# A minibinder against a fasciclin protein

A phenylalanine sits on a strand of our target, the Beta-Ig-H3/fasciclin protein of Truepera radiovictrix, and two helices of a 72-residue minibinder met over its ring.

The target sequence: MVGVEPTEPAFGTFSSALADEELADVRELLMQEGPYTVFVPGNAAFDAYFEARGITKEAFLASDEMPEIIRAHIALGKYNADTLLGNDTLTAENLNGDTLTISREGDDFYVNGVPVDGPVVEGTGNVKNGALHFLLGVIEP

The starting binder: SEISRLMLLIKLLGRVEDAIDEKGIEDEKYWKKIVKEAKEEISEYPDLIKDFEKLLNNMLKRIRKEAEEAKQ

That phenylalanine is target F134. The binder's helix 1 ran across the site, with helix 3 alongside. Every structure and binding outcome here is a prediction, with no affinity measurement behind it. A script chose the replacements, and each trial modified the best design so far, the incumbent.

## Along helix 1

Trial 1 made K11R in the binder, where the lysine lay against target F11. Predicted binding was unchanged, and the incumbent stayed. Arginine met the same ring, suggesting that either long side chain could cover it.

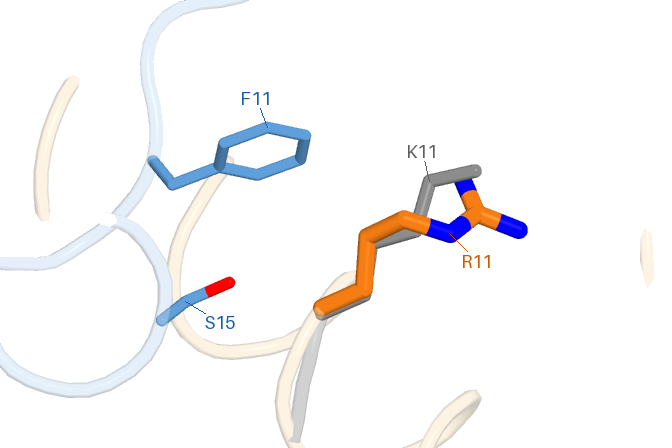
K11R beside target F11 and S15, with the old side chain gray, the new one orange and target residues blue. In every panel, a dashed line is a polar contact in that particular model; the text follows the consensus of the predictions, so the two can differ.

Trial 2 made M7E, at a methionine touching target R27, L30 and M31. This was predicted to strengthen binding and became the incumbent. The glutamate contacted target L18 and formed a salt bridge with R27, probably helping by offering that arginine an opposite charge.

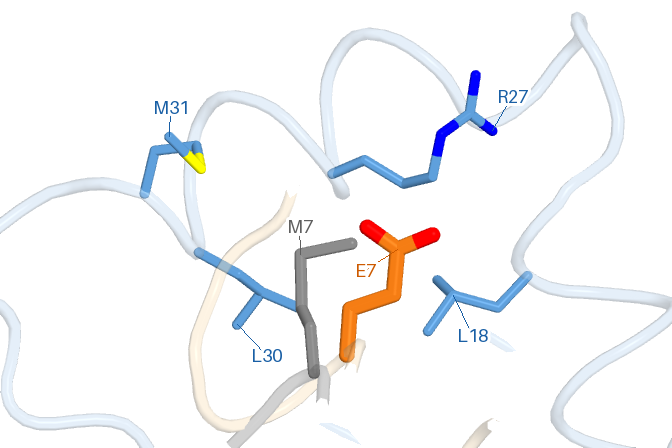
M7E among target L18, R27, L30 and M31.

Trial 3 combined R5F+E7D+E17P. Binder R5 lay by target V127 and K128, E7 held its salt bridge, and E17 hydrogen-bonded to the backbone of target N43. The result was a large predicted loss, and it was discarded. The binder could not be placed reliably. Proline may have disrupted helix 1, or aspartate fallen short of R27, but the effects were not separated.

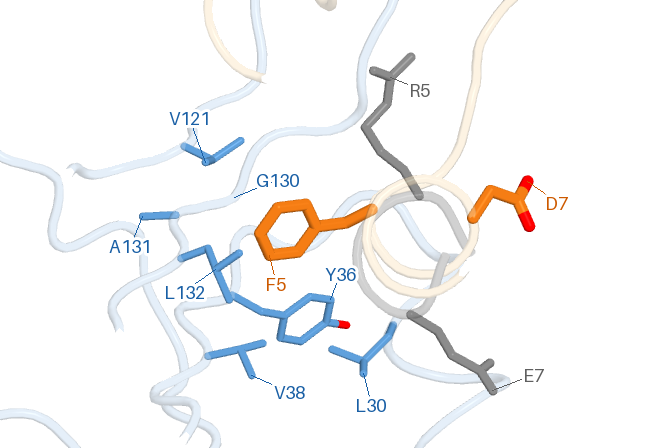
R5F and E7D, with target residues including L30, Y36, V38 and L132.

## Helix 3 and the target's strands

Trial 4 made S1Y+R62W. The serine had no stable partner, while the arginine touched target L136 and paired with D117. Predicted binding was reduced, so the incumbent stood. Tyrosine found no lasting contact, and tryptophan reached both target residues without the salt bridge, a plausible cost.

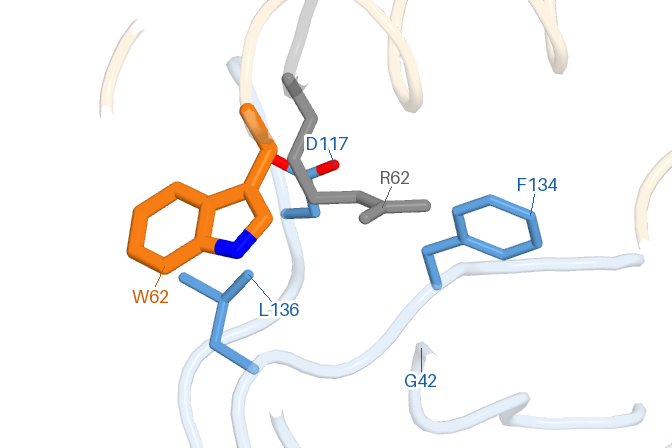
R62W near target D117, F134 and L136.

Trial 5 made N58I, where the asparagine only grazed target D117. It was expected to enhance affinity and was kept. Isoleucine rested against D117, and binder L55 gained contact with target F134. Helix 3 may have seated more closely, though that need not imply a specific requirement for isoleucine.

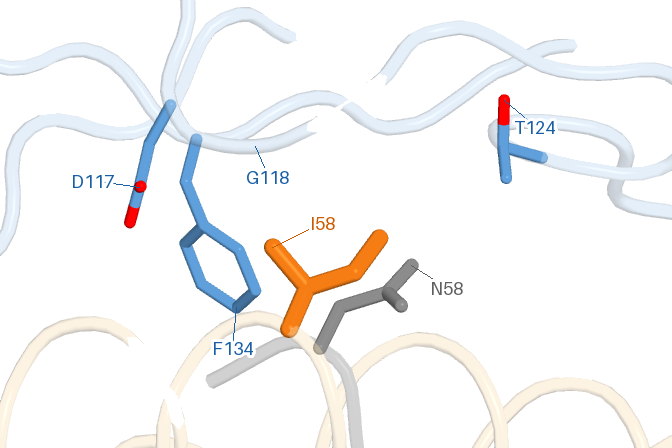
N58I near target D117 and F134.

Trial 6 paired L8F+M59V. The leucine had no regular partner, and the methionine lay on target F134. The variant was inferior by the score and was dropped. Phenylalanine reached target V2, and valine still touched F134. Valine is shorter and less comfortable in a helix, but the contacts did not explain the result.

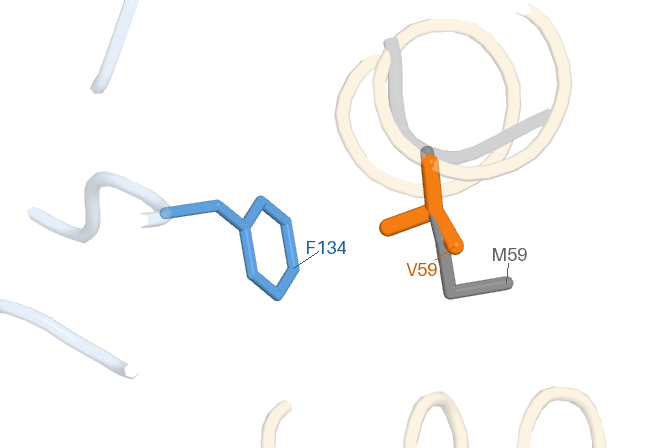
M59V beside target F134.

## The target's N-terminal loop and its neighbours

Trial 7 repeated K11R on the newer incumbent, whose lysine still met target F11. Predicted binding held level, and the replacement was not retained. This time arginine touched target P6 and A10 and hydrogen-bonded to the E8 backbone. Binder D18 lost its bond to the F11 backbone, so the changes may have cancelled.

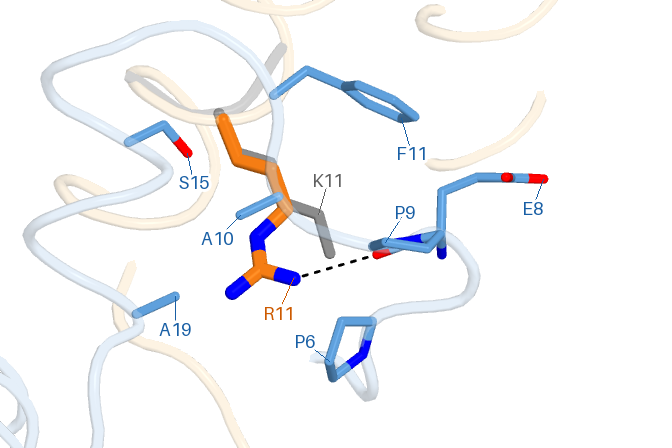
K11R with target P6, E8, A10 and F11.

Trial 8 made K11R+S43K+I63L. Of these binder residues, only K11 had a consistent partner, target F11. Predicted binding was improved, and all three were carried forward. Yet R11 merely brushed target F11 and S15, and the other two stayed clear of the target. The contacts offered no explanation, and no single replacement could take the credit.

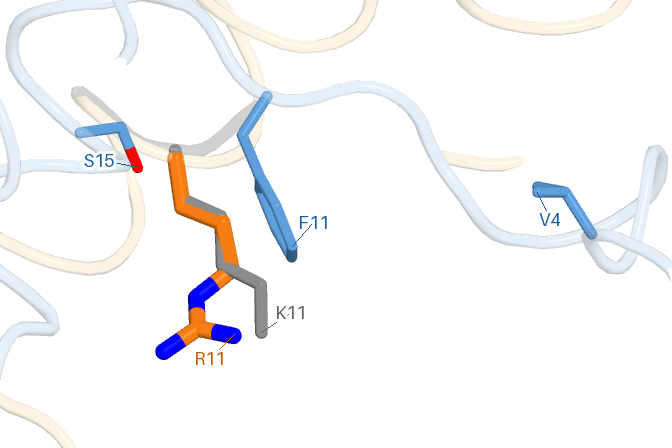
K11R near target V4, F11 and S15.

Trial 9 combined E7R+D18F+D21F. Binder E7 paired with target R27, D18 hydrogen-bonded to the backbone of target F11 and G12, and both aspartates bonded to target N43. This was predicted to weaken binding severely and was rejected. No dependable binding arrangement emerged. Arginine would face a like charge, and phenylalanine side chains cannot make those hydrogen bonds, so several causes were plausible.

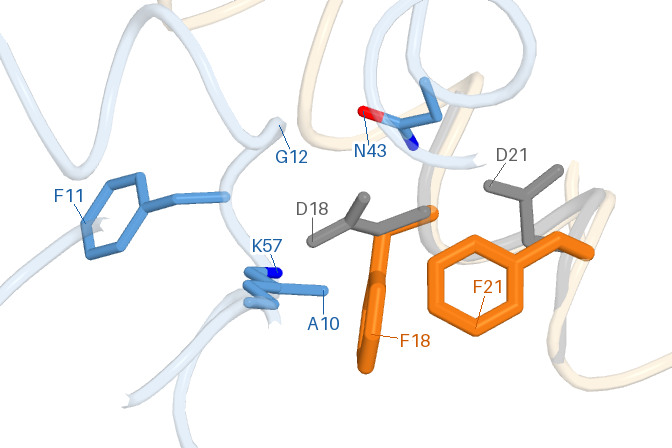
D18F and D21F laid onto the earlier design's pose, near target A10, F11, G12 and N43.

## Around target D117, L132 and F134

Trial 10 made R62K, at the arginine paired with target D117. It brought a predicted loss and was set aside. Lysine touched D117 and L136 but, like tryptophan, formed no salt bridge. Positive charge alone was apparently insufficient, perhaps because arginine reaches further and offers more hydrogen-bond donors.

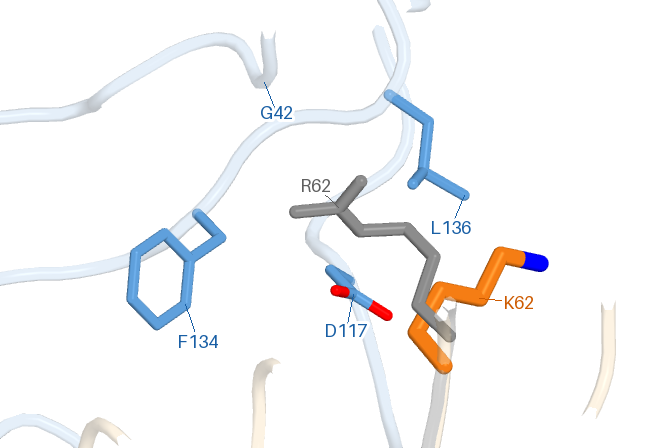
R62K near target D117, F134 and L136.

Trial 11 made I3E+R5D+L55N. Binder I3 skimmed target M31, R5 lay against the like-charged target K128, and L55 covered target L132 and F134. The combination was expected to reduce affinity and was not kept. Binder E3 and D5 made only glancing contacts. N55 no longer reached F134, and binder L6 lost L132, suggesting a loosened hydrophobic cluster.

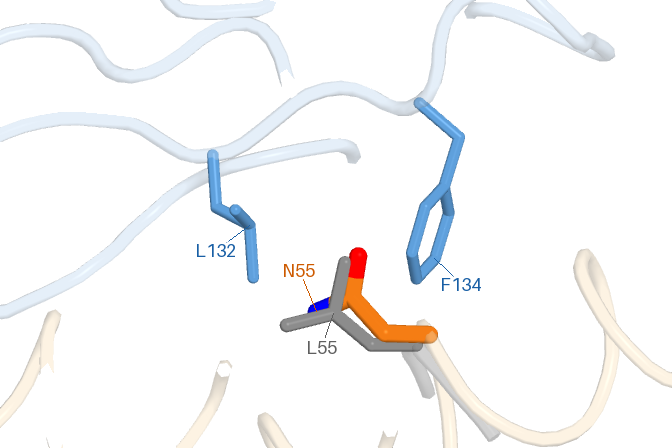
L55N beside target L132 and F134.

Trial 12 combined D21Y+K54N+M59Y. The aspartate bonded to target N43, the lysine just reached target G123, and the methionine met F134. Predicted binding fell sharply, leaving the incumbent in place. Y21 traded N43 for contact with target A44 and a hydrogen bond to target D47. N54 and Y59 kept the old partners, but binder D18 lost its F11 backbone bond and L55 lost F134. The bulky rings may have displaced their neighbours.

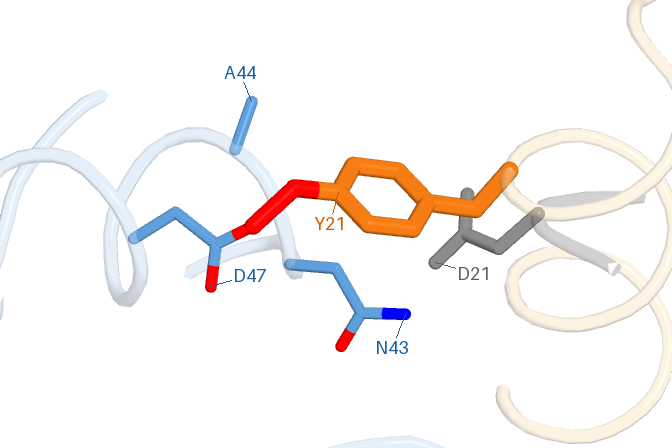
D21Y near target N43, A44 and D47.

Trial 13 made I20V+K65R, at two positions without persistent target contacts. The pair was superior by the score and became the incumbent. Valine remained off the interface, while R65 formed a salt bridge with target D117. Binder I58 also gained target F134, and R62 regained L136. The added bridge was a likely contributor, although it was never tested alone.

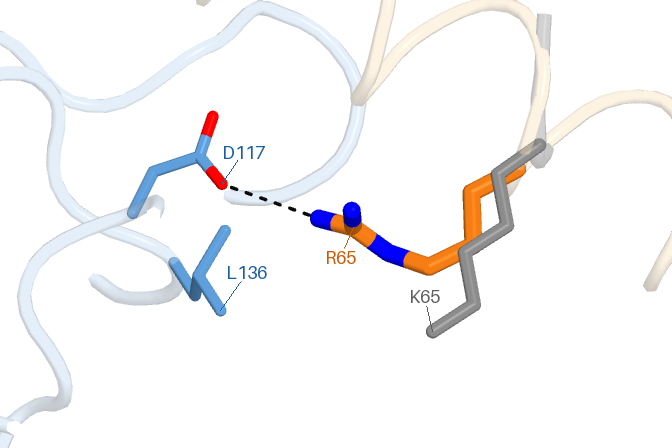
K65R near target D117 and L136.

Trial 14 made L55Q, at the leucine spanning target L132 and F134. It was predicted to weaken binding and was discarded. Glutamine touched L132 and hydrogen-bonded to its backbone, but lost F134. Binder L6 also lost L132, and I58 lost F134. As with asparagine, a polar amide seemed a poor substitute in this nonpolar cluster.

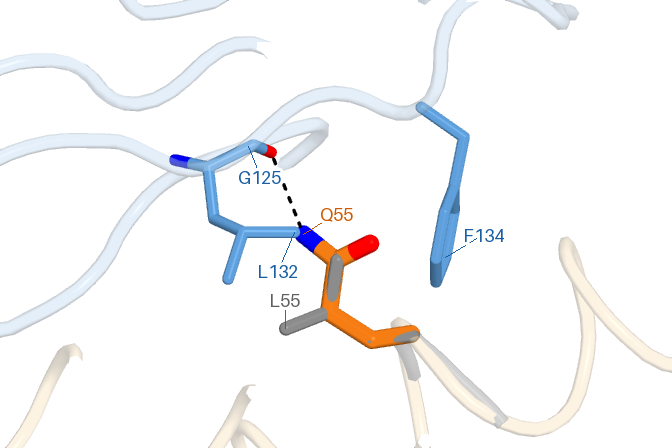
L55Q with target G125, L132 and F134.

Trial 15 made I58D, where isoleucine now rested on target F134. Predicted binding was essentially unchanged, and isoleucine stayed. Aspartate had only faint contact with target D117 and F134. Binder R62 lost its salt bridge, while binder D47 gained one with target K128, possibly compensating. Position 58 apparently did not have to be hydrophobic.

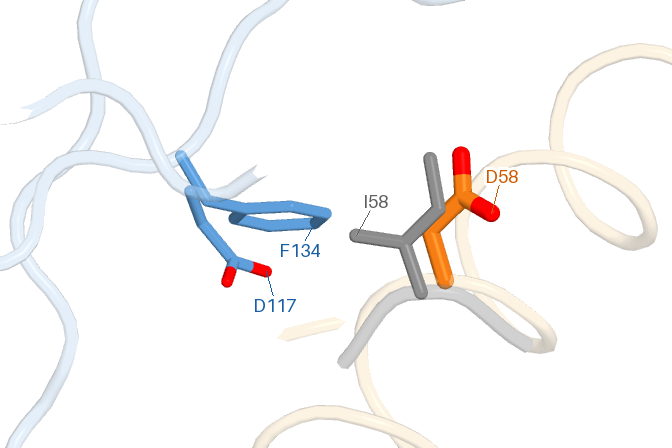
I58D near target D117 and F134.

## The binder's N-terminus

Trial 16 made E2D, at a loop residue touching target G3. There was neither a predicted gain nor a loss, so the incumbent remained. Aspartate only brushed target M31, suggesting that the G3 contact mattered little.

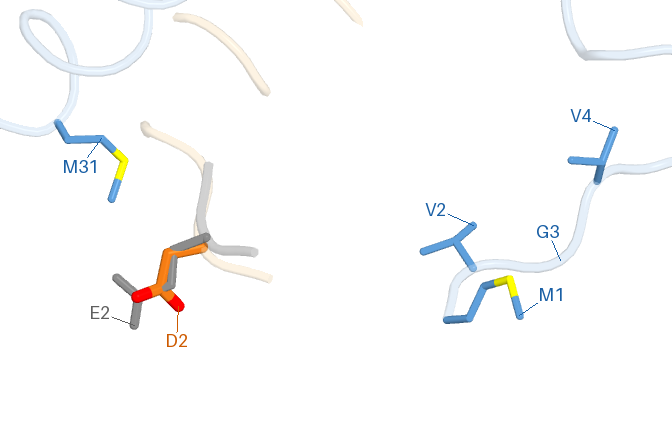
E2D near target V2, G3 and M31.

Trial 17 made E2R+R5E. Binder E2 touched target G3, and R5 lay against target V2 and K128. Expected affinity stayed about the same, and the pair was not adopted. R2 bonded to the G3 backbone and touched M31, while E5 removed the like-charge pairing with K128 without forming a salt bridge. Any benefit may have been offset elsewhere, since binder E7 lost its bridge to target R27, L6 lost target Y36, and I58 lost F134.

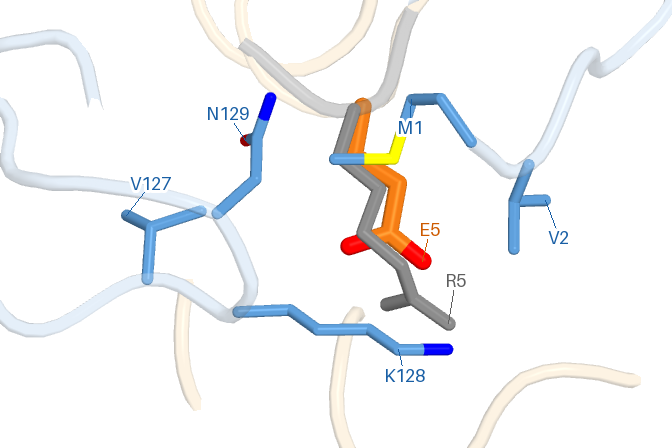
R5E near target V2, V127, K128 and N129.

## What this target wants

The best design came from trial 13 and carried M7E+K11R+I20V+S43K+N58I+I63L+K65R. It showed a large predicted gain over the start, with a confidently modelled interface.

Its sequence: SEISRLELLIRLLGRVEDAVDEKGIEDEKYWKKIVKEAKEEIKEYPDLIKDFEKLLNIMLKRLRREAEEAKQ

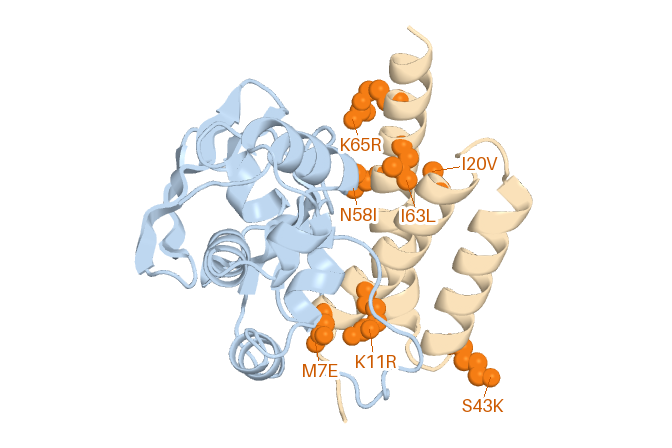
The final complex, with the target pale blue, the binder pale orange and side chains that differ from the start as orange spheres.

The predictions favor a nonpolar centre. Binder L6 and I10 covered target V38 and L132, while L13, L55, I58 and M59 gathered around target F134. Of these, L55 had the clearest support, since glutamine alone reduced predicted binding. L6, I10 and L13 were never varied, so their importance rests on contacts.

Around that centre, the predictions favor matched polar partners: glutamate at binder position 7 for target R27, and arginine at 62, probably also at 65, for target D117. They also appear to favor keeping binder E17, D18 and D21, which hydrogen-bonded to target N43 and, for D18, the G12 backbone. Binder positions 2, 11 and 58 showed more latitude.

The clearest things to avoid were a polar amide at binder position 55 and lysine at 62. Proline within helix 1, charge reversal at 7 and aromatic rings at 18, 21 or 59 also look risky, although each accompanied a large predicted loss only in combination with other replacements.